Q: A phenylalanine sits beside an arginine on a loop of the target, imidazole glycerol phosphate synthase subunit hisH from Cyanidium caldarium. How does this nanobody meet that site?

Target: MKNIGIINCGMGNLHSVSNAISNIGFNPVIINASKDLVSFACSALVLPGVGSFDLAIDRLEKKNLIEPVKLWIQEDRPFVGICLGLQLLFEGSDEGSKPGLKIFNGYVSQFKHSLVKKVPHMGWNKLYFNRFNTIDNLVPHYFHYDLQPWAYFVHSYYIEPKDCYTFNTTSLTFYGKQKIVSSISYNNILATQFHPEKSGLFGLFILKRFLSSY

Starting nanobody: EVQLVESGGGLVQAGGSLRLFCAASGFTFSDHLMAWLRQAPGKRREWVAMINTGGATEYADSVKDRFTISRDNAKNTVSLQMNSLKPEDTAIYFCATEIWFTSKNFYTDYWGQGTQVTVSS

A: CDR2 and nearby residues gather around that pair, while CDR3 lies across the neighbouring strands. All structures and binding effects discussed here are computed, not measured.

Q: What does S103H do in CDR3?

A: It is predicted to be harmless but no help, so the start remains the best design so far. Histidine keeps serine's backbone hydrogen bond to target Gln148 and bonds to target Asp146. That aspartate loses its salt bridge with binder Lys104, perhaps an even trade.

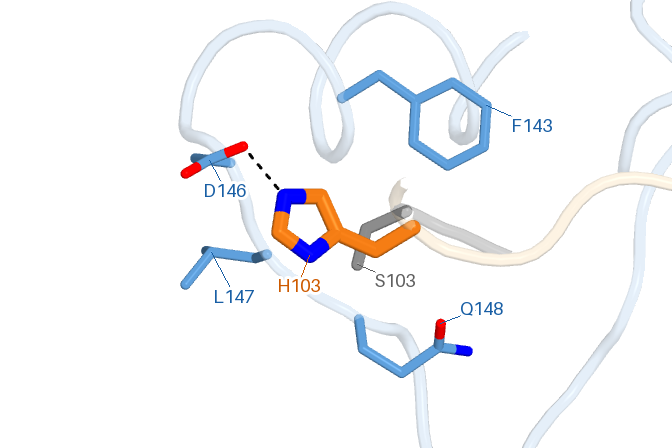
S103H, with the old side chain gray, the new one orange, and target Phe143, Asp146, Leu147 and Gln148 blue. Here and below, any dashes link polar atoms that lie close in one sampled model; the discussion ignores those that don't recur across predictions.

Q: And N105D+Y107N, in the same loop?

A: That design ranks far lower and is dropped. Binder Asn105 has no lasting contact, but Tyr107 rests against target Tyr128, Leu172, Phe174 and Lys179. After the changes, the nanobody cannot be placed reliably. Losing the ring is a plausible cause, though the two effects cannot be separated.

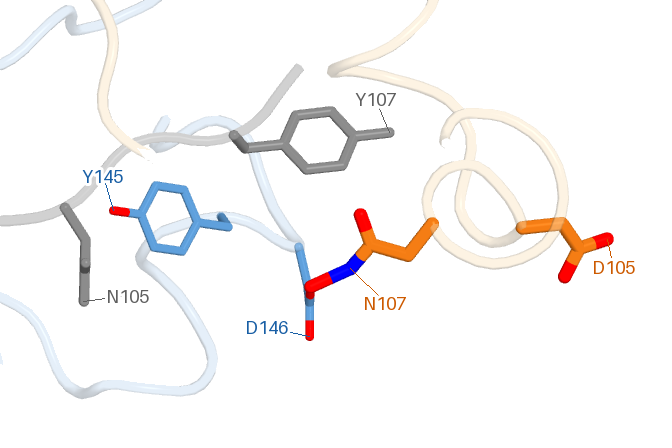
N105D+Y107N with target Tyr145 and Asp146, the old binder laid onto the new pose.

Q: How about A56E+N105E?

A: The pair is predicted to boost binding and is carried forward. In CDR2, Glu56 touches target Phe132 as alanine does. In CDR3, Glu105 gains a salt bridge with target Lys126 and a hydrogen bond to target Tyr128. Binder His32 also meets target Tyr165. The contacts suggest Glu105 matters more, but neither change is seen alone.

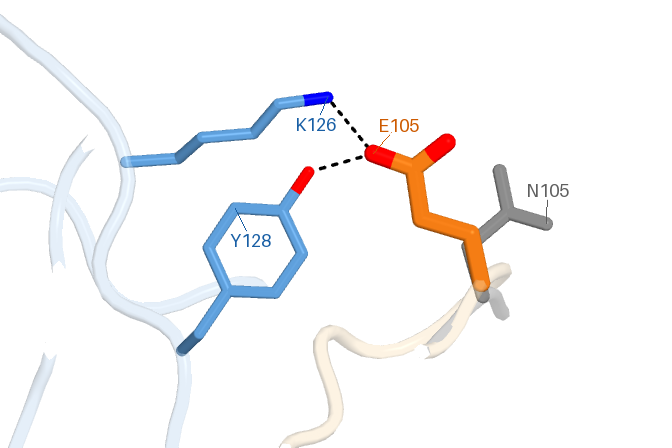
N105E with target Lys126 and Tyr128.

Q: What happens with D109Y in CDR3?

A: It gives a far poorer predicted binder, so Asp109 stays. That aspartate pairs with target Lys179, and with tyrosine there is no trustworthy pose. A bulky, neutral ring probably cannot stand in for the charge.

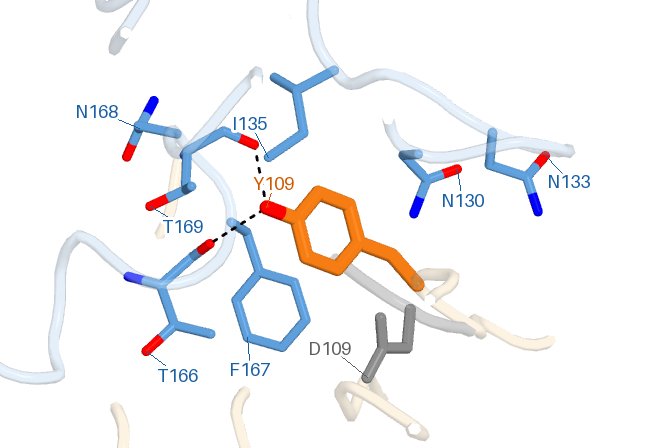
D109Y with target Asn130, Asn133, Ile135 and Thr166 through Thr169, the old binder overlaid on the new pose.

Q: Back at binder position 103, what about S103G?

A: It ranks slightly higher and becomes the best design so far. Serine's bonds to target Gln148 give way to a backbone-to-backbone hydrogen bond with target Leu147. Binder Thr102 gains a bond to the backbone of target Leu127, while binder Glu105 loses its bond to target Tyr128. Glycine's flexibility may let CDR3 settle more comfortably.

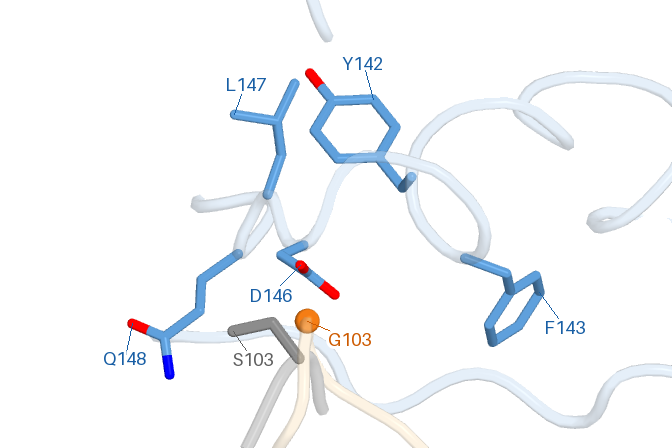
S103G with target Tyr142, Phe143, Asp146, Leu147 and Gln148.

Q: How does D31Y fare in CDR1?

A: It ranks about level and is not kept. Either side chain leans on target Tyr165, so the ring finds no new partner. Salt bridges from binder Lys104 to target Asp146 and binder Glu105 to target Lys126 disappear without evident net cost.

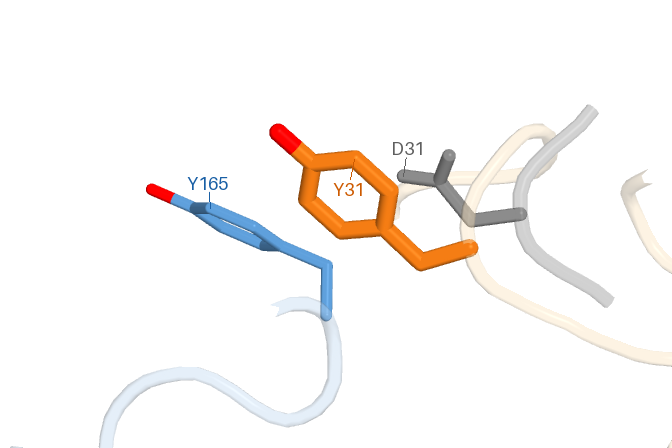
D31Y with target Tyr165.

Q: And E58D in CDR2?

A: This change is predicted to be slightly helpful, and it stays. Binder Glu58 pairs with target Arg131 in the starting design, but by now only touches target Phe132. Aspartate restores the salt bridge, perhaps because its shorter chain positions the charge better. Binder Lys104 meanwhile loses its bridge to target Asp146.

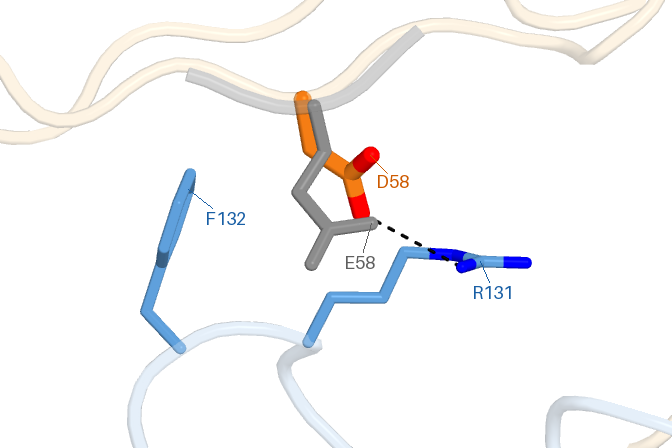
E58D with target Arg131 and Phe132.

Q: What does M50Y do, also in CDR2?

A: The design is predicted to bind worse, so methionine remains. Both residues contact target Arg131 and Phe132, but with tyrosine, binder Leu33, Trp47 and Asn52 lose their hold on that pair. Despite gains along CDR3, the rigid ring seems to crowd a cluster that flexible methionine fits.

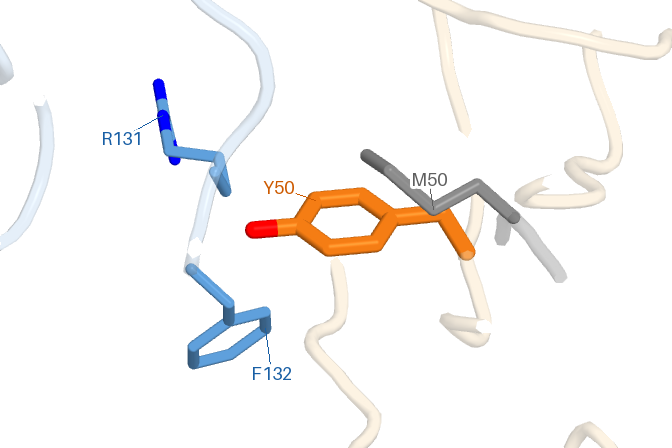
M50Y with target Arg131 and Phe132.

Q: What about D58W?

A: It is predicted to diminish binding and is set aside. The salt bridge with target Arg131 goes, and tryptophan lies against target Tyr145 instead. The arginine leaves binder Trp47 and Met50 to pair with binder Glu98, suggesting that swapping charge for bulk rearranges this patch.

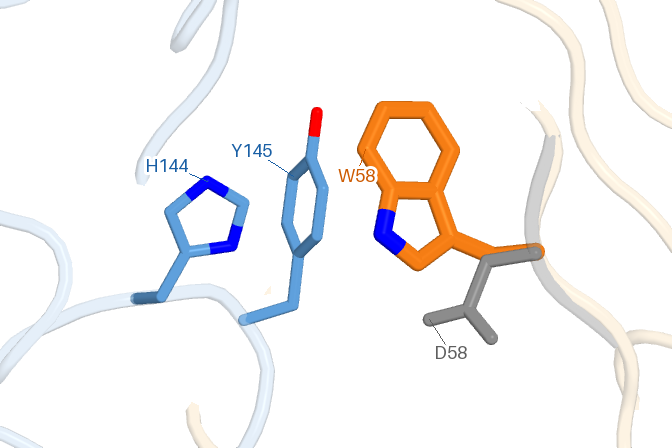
D58W with target His144 and Tyr145, the old binder superimposed on the new pose.

Q: And I99G in CDR3?

A: It ranks far lower, so isoleucine stays. Binder Ile99 only grazes target Asn130, yet glycine leaves the pose uncertain. Contacts do not explain this; isoleucine may support the loop's shape.

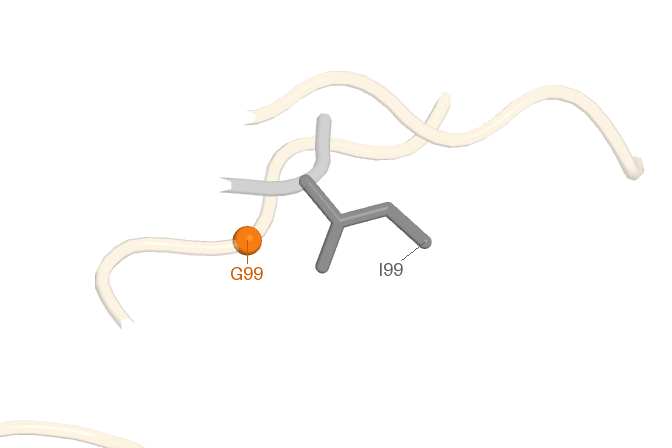
I99G, with no target residue close enough to draw.

Q: How does N52Y do in CDR2?

A: It is predicted to be harmful and is dropped. Tyrosine retains asparagine's contact with target Phe132 and adds a hydrogen bond to target Arg131. Other contacts appear too, but binder Trp47 loses the arginine, and binder Met50 and Glu56 lose the phenylalanine. The larger residue may displace its neighbours.

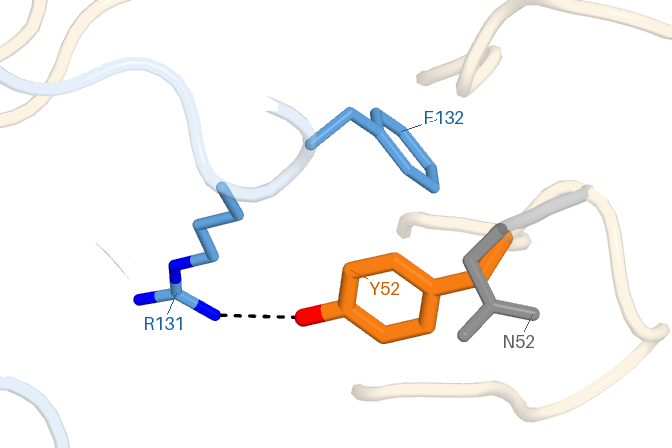
N52Y with target Arg131 and Phe132, the old binder laid onto the new pose.

Q: What comes of L33F in CDR1?

A: A better predicted binder, and the best design so far. Leucine reaches only target Phe132, whereas phenylalanine also meets target Asn130 and Asn133. The backbone of binder Ile99 bonds to that same Asn130, although binder Glu56 slips off target Phe132. A broad, flat ring appears to cover this loop more fully.

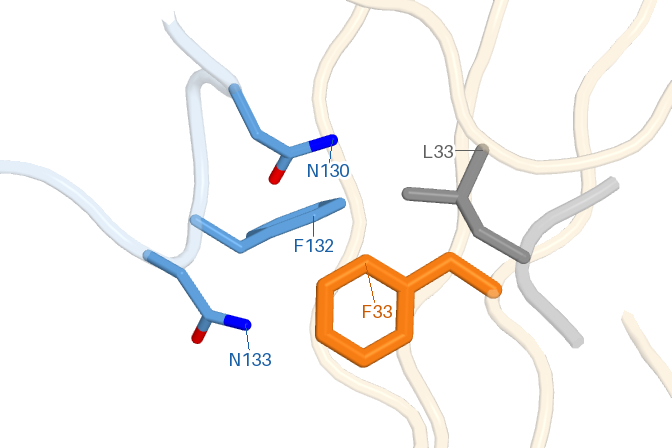
L33F with target Asn130, Phe132 and Asn133.

Q: And Y107Q in CDR3?

A: That design is predicted to bind worse, so tyrosine stays. Glutamine still touches target Tyr128 and Phe174, but probably matches their rings less well than another aromatic does. Amid some gains elsewhere, binder Phe33 loses target Asn133, and binder Ile99 its bond to target Asn130.

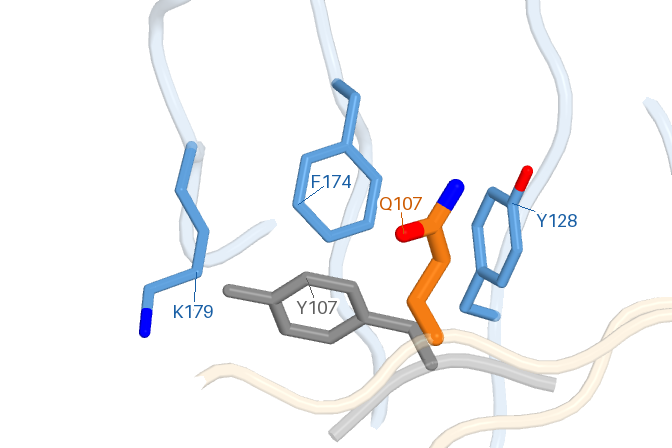
Y107Q with target Tyr128, Phe174 and Lys179.

Q: What about I51W in CDR2?

A: It ranks lower and is not kept. Either residue merely brushes target Phe132, and binder Asp31 and His32 even gain hydrogen bonds to target Tyr165. The contacts leave the result unexplained.

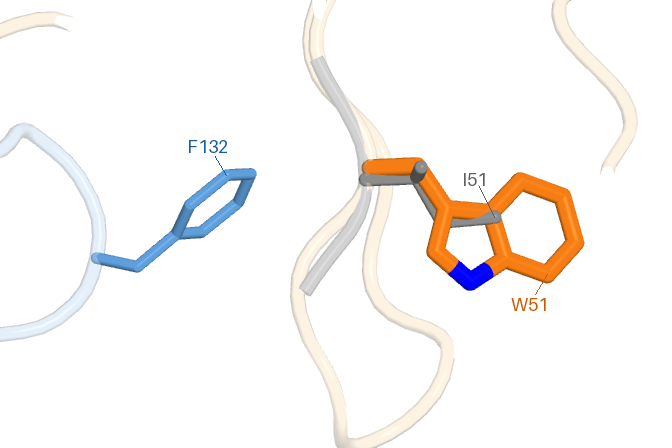
I51W with target Phe132.

Q: How does F33Y compare?

A: It is predicted to bind about equally, so phenylalanine remains. Tyrosine covers the same target residues, Asn130, Phe132 and Asn133, adding a hydrogen bond to the last. That bond may only repay the cost of taking the hydroxyl out of water.

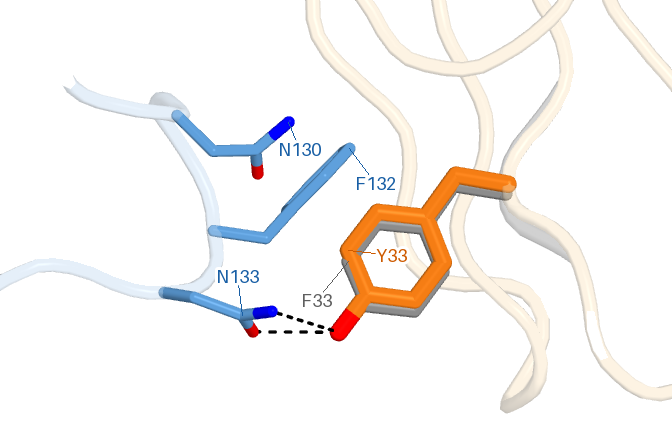
F33Y with target Asn130, Phe132 and Asn133.

Q: Which design is best overall?

A: The one carrying L33F+A56E+E58D+S103G+N105E. It ranks far higher than the start, and its interface is predicted with confidence.

Final nanobody: EVQLVESGGGLVQAGGSLRLFCAASGFTFSDHFMAWLRQAPGKRREWVAMINTGGETDYADSVKDRFTISRDNAKNTVSLQMNSLKPEDTAIYFCATEIWFTGKEFYTDYWGQGTQVTVSS

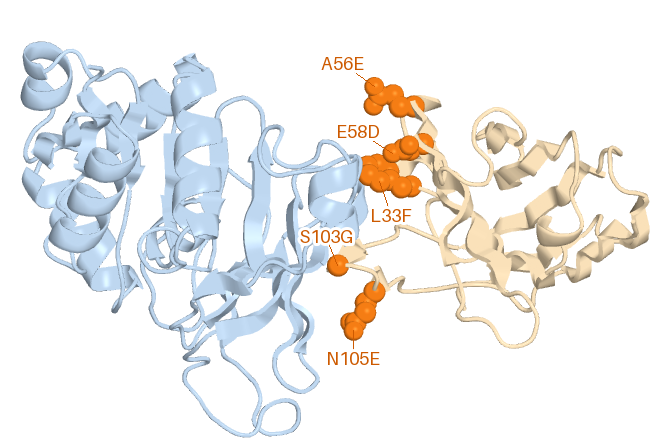
The final complex, with the target pale blue, the binder pale orange, and side chains that differ from the start as orange spheres.

Q: So what does this target want from a binder?

A: Around target Arg131 and Phe132, the predictions favor an aromatic ring at binder position 33, a short acid at 58, and methionine and asparagine at 50 and 52.

In CDR3, they favor isoleucine at 99, tyrosine at 107 against target Tyr128 and Phe174, aspartate at 109 facing target Lys179 and, slightly, glycine at 103. Binder Glu105 complements target Lys126, though its predicted benefit is seen only together with binder Glu56. Binder Trp100 spreads across the strands and Phe101 pairs its backbone with target Phe129, but neither is varied.

The predictions argue against bulky rings at binder positions 50, 51, 52, 58 and 109, glycine at 99, and an amide in place of the ring at 107.